Substitutions in a minibinder against a streptococcal PIN domain

The target is a PIN domain-containing protein from Streptococcus, and the sequence used may cover only one of its domains. Its binding site is largely helical, with an adjoining strand and loops, and mixes hydrophobic side chains with polar and charged ones.

Target sequence: MKETRFIDTSILLEILEVPDKCKEPEKYQKEFAEFTRQSQASLVMPISVLIETGNHINHIKGNQQAKEKSTKRFLDILKLFIHSTNPWFFYGYNFTADDIERVIEKYQEFRYSGPGIGDVFILDSYLEYVAKLKDSGNQNHKIEIWTLDKHLTGYCTEL

Starting binder sequence: MERELAELLSKKFQQDFINILKQFLEEFKELEENGDDDGEELFQRLAEALQKIYQRQLERIDMLADLDDDDEYEEAYEIFRRN

Modelled complex:
Amino acid sequence: MKETRFIDTSILLEILEVPDKCKEPEKYQKEFAEFTRQSQASLVMPISVLIETGNHINHIKGNQQAKEKSTKRFLDILKLFIHSTNPWFFYGYNFTADDIERVIEKYQEFRYSGPGIGDVFILDSYLEYVAKLKDSGNQNHKIEIWTLDKHLTGYCTEL
Amino acid sequence: MERELAELLSKKFQQDFINILKQFLEEFKELEENGDDDGEELFQRLAEALQKIYQRQLERIDMLADLDDDDEYEEAYEIFRRN
């Protein structure tokens, strides 16, 4: 079965072992290694996650060694996305007009109920990807958001 | 007019993001080829540049969500076009 995961900032901060932003880094580093070793595994990094994670690393204070380690880990991961032939990719850097209109619509629905616009963007991206796979007749494919965030927990689709 | 604003914001963000990422990739490749360990400063500049354009994009999208009439859309269009 092919598996695709939209990685969220919360999981990535664990994998990178960002000080004060991780609780079980060894657990998630192991999960990351196991997932990425599978030949049918696909990892998707939403552009918001790239940006938010970078911001967290840049704001590490009082521990330069930890900052250097987190930075190195993230650069190594980014190399895999940049040089990977398939199936790893960034999502959302296009910010198409259709994307913007859908995000506005969803954000108006959720504005006062918890999720910020960044969470709406990730959710919209996931739902669009799932819809494309359904329309193309894809089968034996599990798609999920990989997160610790309660607003995004439970989004998992098996085709 | 709503669609035109979305197209404008889409175009501005895509161009900014692609330019920033291209520059980062070129500089990062040079660091690796020279065996240079100075990736932290490069990464900091990338993260700051991306955060800036992303925050501006979210603010613009938030403003679009609040617009009600053609006059407001026309004003927003001129603001976004210039910035």

The 83-residue binder lays two helices against this site. All structures and binding outcomes here come from prediction, and none is measured. Each round makes substitutions in the best design so far and is judged against it.

1. Following F43R, the binder is predicted to hold the target less tightly. F43, in the binder's second helix, rests against target G54, I57, T71, F74 and L75, whereas the arginine variant has no reliably modelled complex. A charge is probably hard to bury in this mostly nonpolar patch, and phenylalanine stays.

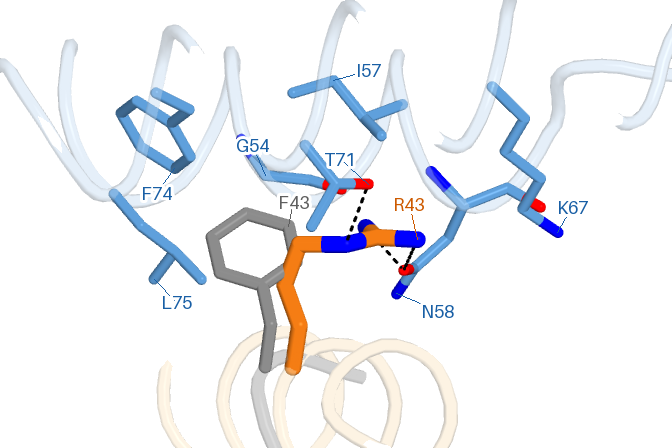
F43R is shown near target G54, I57, T71, F74 and L75, with the old side chain gray, the new one orange and target residues blue. The close-ups each come from a single predicted structure, whose polar contacts are dashed; the text goes by what most predictions agree on, which may be fewer bonds.

2. The F43Y/Q44L pair is predicted to reduce affinity. It adds a hydroxyl to the ring at 43 and replaces Q44, which lies against target N58 and hydrogen-bonds to it through the backbone. No dependable binding arrangement emerges, and the effects of the two substitutions cannot be separated. Neither is kept.

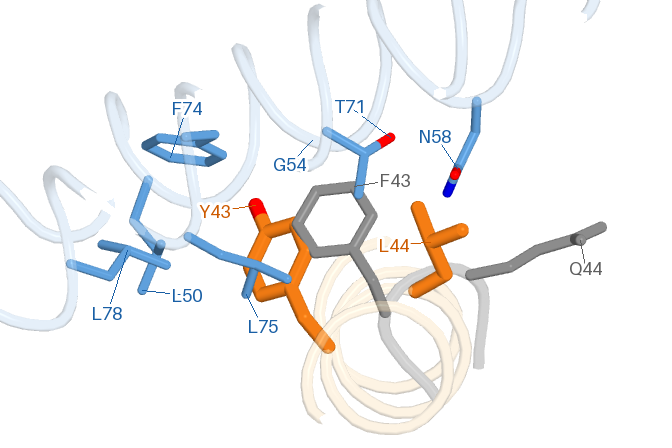
F43Y/Q44L is shown near target G54, N58, F74 and L75.

3. With Y54F in place, the binder plausibly binds worse, according to the model. Y54, also in the second helix, contacts target S48 and I51, and the variant's placement is uncertain. Only the hydroxyl is removed, which suggests that it matters, although the starting contacts do not show why. Tyrosine remains.

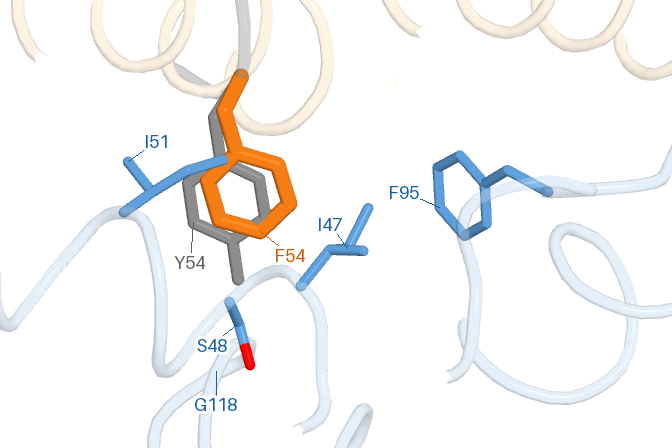
Y54F is shown near target S48, I51 and F95.

4. L50V is predicted to disfavor complex formation. The binder's L50 meets the target's L50 and I51, but with valine the complex cannot be modelled with confidence. Valine is shorter and less suited to a helix, and either property could be responsible. The substitution is dropped.

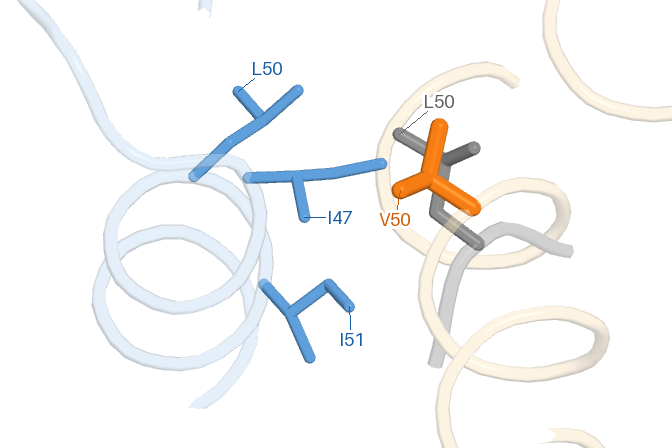
L50V is shown near target I47, L50 and I51.

5. Y54L is expected to weaken binding. Leucine offers target S48 and I51 neither a ring nor a hydroxyl, and again no reliable complex results. Hydrophobicity alone seems insufficient at this position, and the starting design remains the best so far.

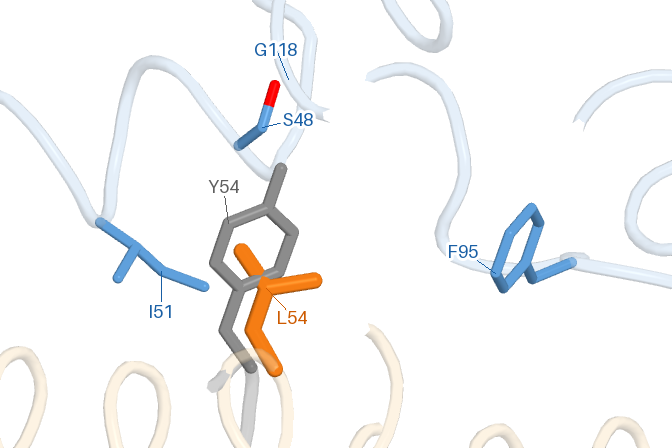
Y54L is shown near target S48, I51 and F95.

6. Relative to the best design so far, L21F greatly raises predicted affinity. L21, in the first helix, has no consistent contact with the target, while phenylalanine just reaches target L50 and F90. Elsewhere, binder Y54 gains a hydrogen bond to target E52, and binder D62 and A65 meet target Y107, though binder L50, Q51 and I61 lose some packing. The ring's own contacts are so light that the benefit may come from reseating the helices. L21F is carried forward.

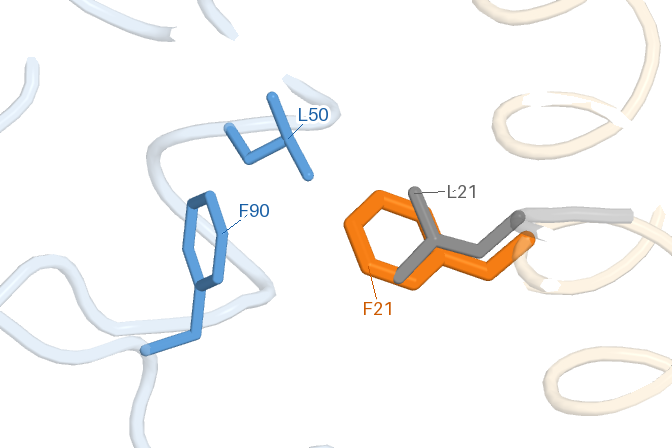
L21F is shown near target L50 and F90.

7. Following L9M, the binder is predicted to bind more tightly. Both side chains at this first-helix position contact target I100, so the local contacts do not explain the gain. Flexible methionine may permit a better overall fit: binder R3, L50 and Y54 pick up packing with target A97, L50 and F95, respectively, while binder Q44 loses its packing with target N58. L9M is retained.

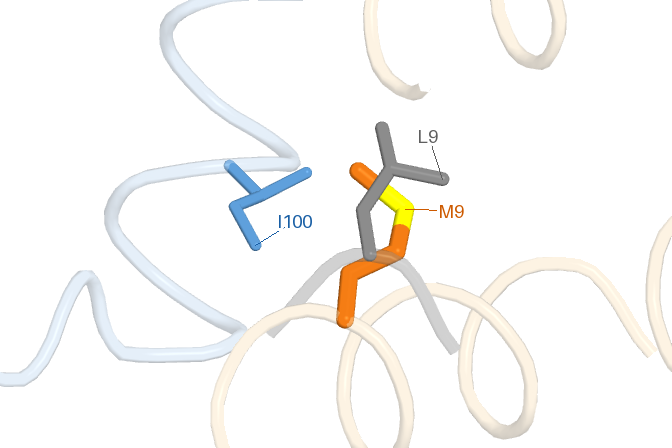
L9M is shown beside target I100.

8. E48K is predicted to be roughly neutral for affinity. Glutamate and lysine alike only graze target N58 from the second helix. A position so peripheral apparently tolerates either charge, and the best design so far keeps E48.

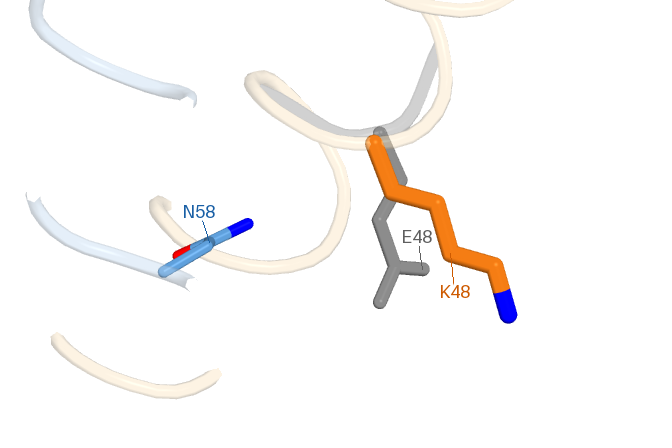
E48K is shown beside target N58.

9. With E40A in place, the model suggests far worse binding. E40, in the second helix, hydrogen-bonds to target Q64 and lies against target E68 and T71. Alanine removes a like charge next to E68, yet the variant has no well-defined complex. The long side chain's combined contacts probably outweigh any repulsion, and E40 stays.

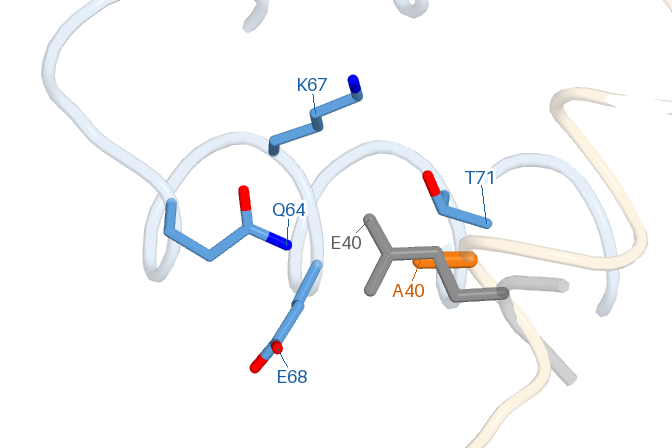
E40A is shown near target Q64, E68 and T71.

10. E7Y is predicted to disfavor complex formation. Tyrosine turns a glancing contact between the first helix and target A97 into firmer packing. However, binder R3 loses A97 and binder Y54 loses target F95, while binder Q14 and A65 gain contacts. The bulky ring may shift the helices unhelpfully, and it is not adopted.

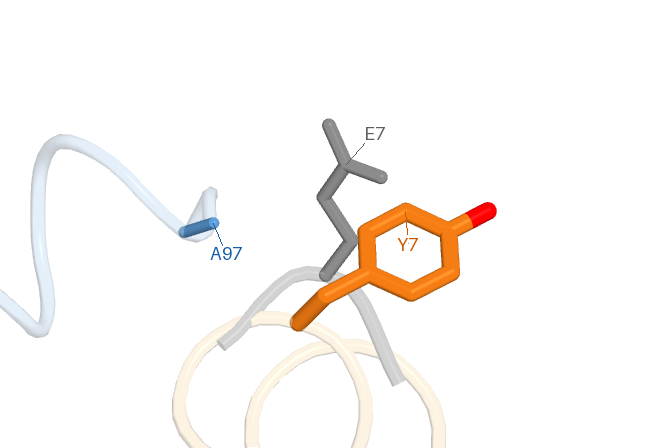
E7Y is shown beside target A97.

11. F43Y/D62T is expected to weaken binding. Y43 hydrogen-bonds to the backbone of target G54 and keeps target F74 and L75, but gives up I57 and T71. Farther along the helix, T62 only brushes target Y107, where aspartate makes a hydrogen bond along with a salt bridge to target R111. Either loss could account for the result, and both substitutions are discarded.

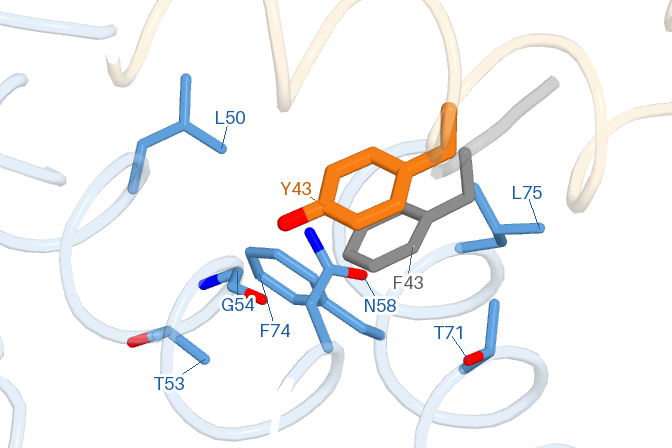
F43Y is shown near target G54, T71, F74 and L75.

12. Against the best design so far, F28K sharply lowers predicted affinity. F28, in the first helix, covers target L75, K79 and I82, whereas lysine finds no lasting contact. The likely cost is the loss of hydrophobic packing, perhaps compounded by a positive charge near target K79. Phenylalanine is kept.

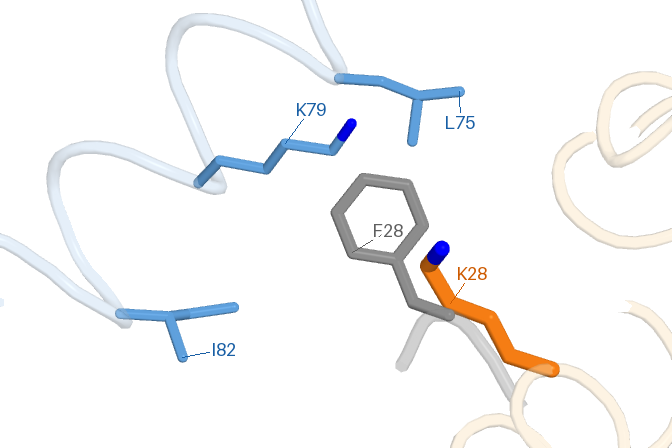
F28K is shown near target L75, K79 and I82.

13. Following A47S/Y54F, the binder is predicted to bind less tightly. S47 preserves alanine's contact with target G54 and adds hydrogen bonds to that residue's backbone and to target N58. F54 retains target S48 and I51 but loses F95, which also slips from binder F13 and Q57. The result agrees with round 3, although serine's own effect is unknown. The pair is set aside.

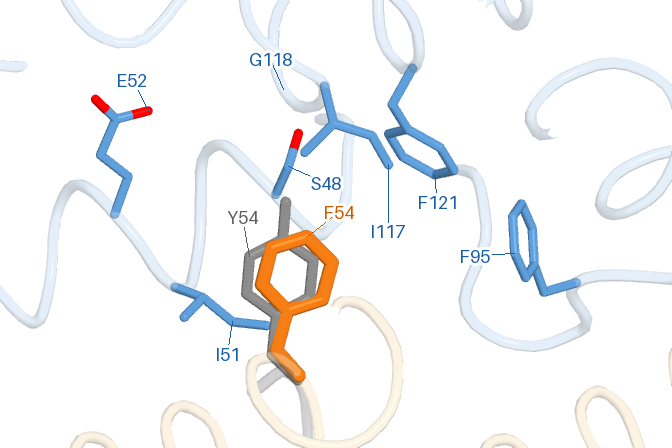
Y54F is shown near target S48, I51, E52 and F95.

14. The Q57L/L58K pair is predicted to enhance affinity. In the second helix, L57 keeps glutamine's contact with target F95 and adds target F121, while K58 rests on target I117 as leucine does. A nonpolar side chain suits these aromatic neighbors, and lysine's hydrocarbon stem can stand in for leucine, but neither substitution is tested alone. Both are carried forward.

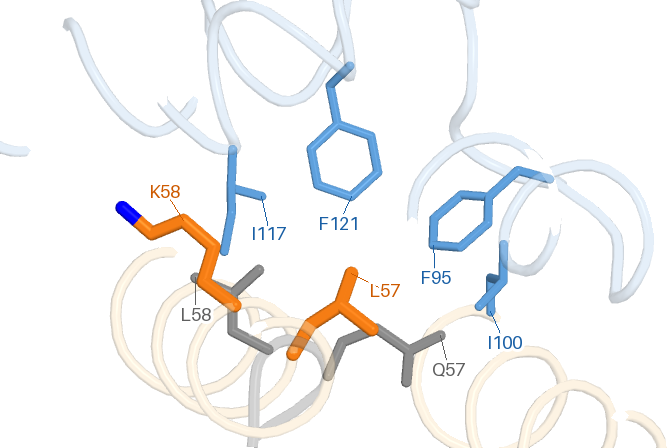
Q57L/L58K is shown near target F95, I117 and F121.

15. With F17L/Q51W in place, modelled binding is about the same. In the first helix, L17 keeps target I47 but loses Y93. In the second, W51 adds target E52 to glutamine's contact with target N55. The changes may offset each other or may each matter little, and neither is adopted.

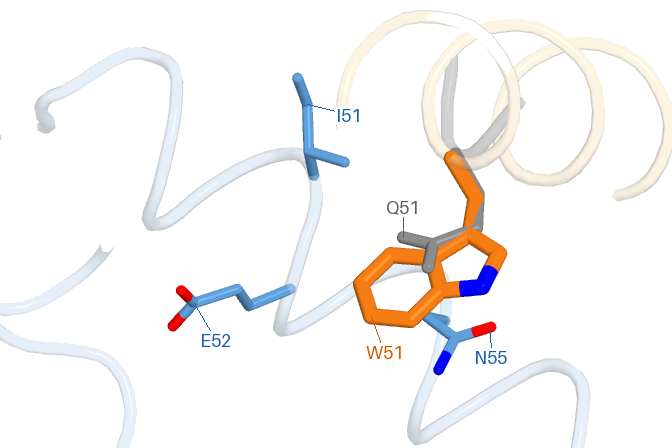
Q51W is shown near target I51, E52 and N55.

16. E2L/Q51W is predicted to leave complex formation essentially unaffected. Near the binder's N-terminus, L2 lies against target E101, I104 and E105, where glutamate only skims E101. W51 contacts target I51, E52 and N55, hydrogen-bonding to the last. Losses elsewhere, including the hydrogen bond from binder E40 to target Q64, may cancel these additions. The best design so far is unchanged.

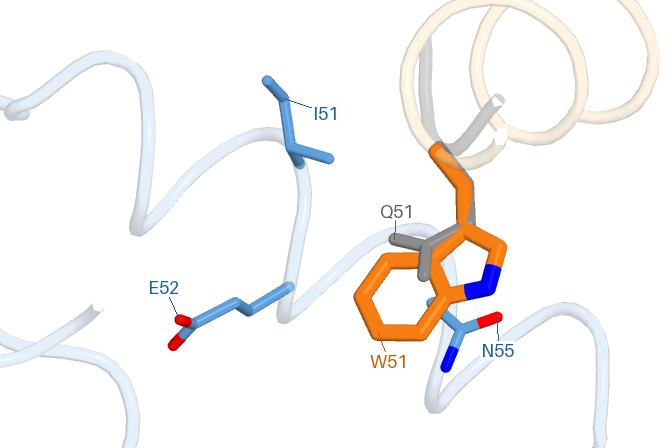
Q51W is shown with target I51, E52 and N55.

17. Y54H is expected to weaken binding greatly. Tyrosine here contacts target S48, I51, E52 and F121 and hydrogen-bonds to E52, while histidine retains only I51. Binder E40 and Q44 also lose hydrogen bonds. Taken with the phenylalanine and leucine variants, this suggests that the position needs both tyrosine's reach and its polar tip. Y54 stays.

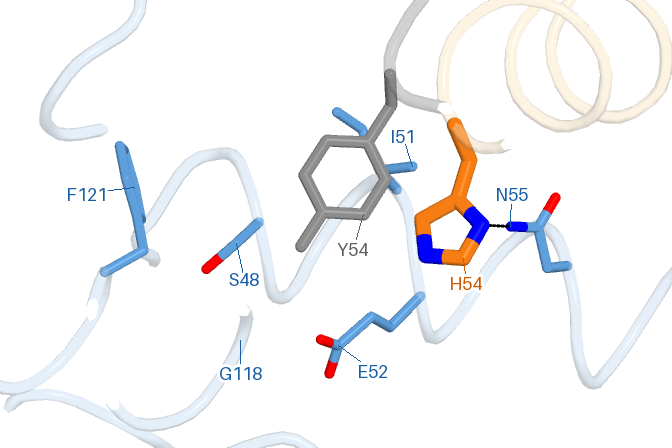
Y54H is shown near target S48, I51, E52 and F121.

The best design overall comes from round 14 and carries L9M/L21F/Q57L/L58K. Its interface is confidently modelled, and its predicted binding is far better than that of the starting design.

Final binder sequence: MERELAELMSKKFQQDFINIFKQFLEEFKELEENGDDDGEELFQRLAEALQKIYQRLKERIDMLADLDDDDEYEEAYEIFRRN

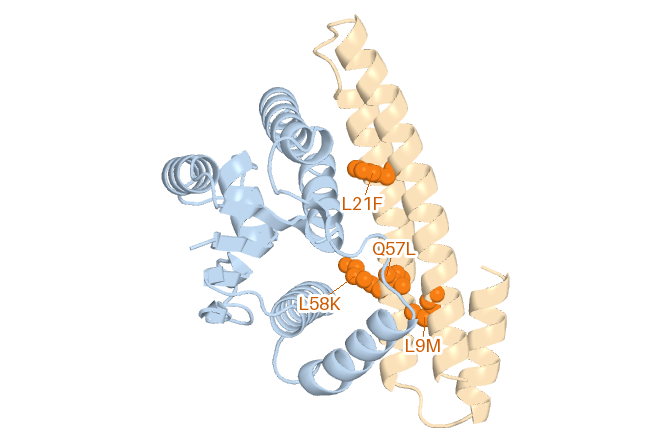
The final complex is shown with the target pale blue, the binder pale orange and the side chains that differ from the start as orange spheres.

The predictions favor a binder that covers this target's hydrophobic patches with large nonpolar side chains: F43 against target I57, F74 and L75, F28 against target L75 and I82, F21 toward target F90, and M9 on target I100. Leucine is preferred to valine at binder position 50, and binder L57, introduced together with K58, suits target F95 and F121. Among polar contacts, the predictions favor tyrosine at binder position 54, reaching target E52, and glutamate at 40, beside target Q64 and T71. The binder's salt bridges, from R3 to target D98 and E101 and from D62 and D66 to target R111, are present at both start and finish, though none is tested in isolation.

The predictions argue against positive charges at binder positions 28 and 43, alanine at 40, tyrosine at 7, and every replacement tried for Y54. Binder positions 2, 17, 48 and 51 appear more tolerant, but the substitutions tried there bring no predicted gain, even when they add contacts.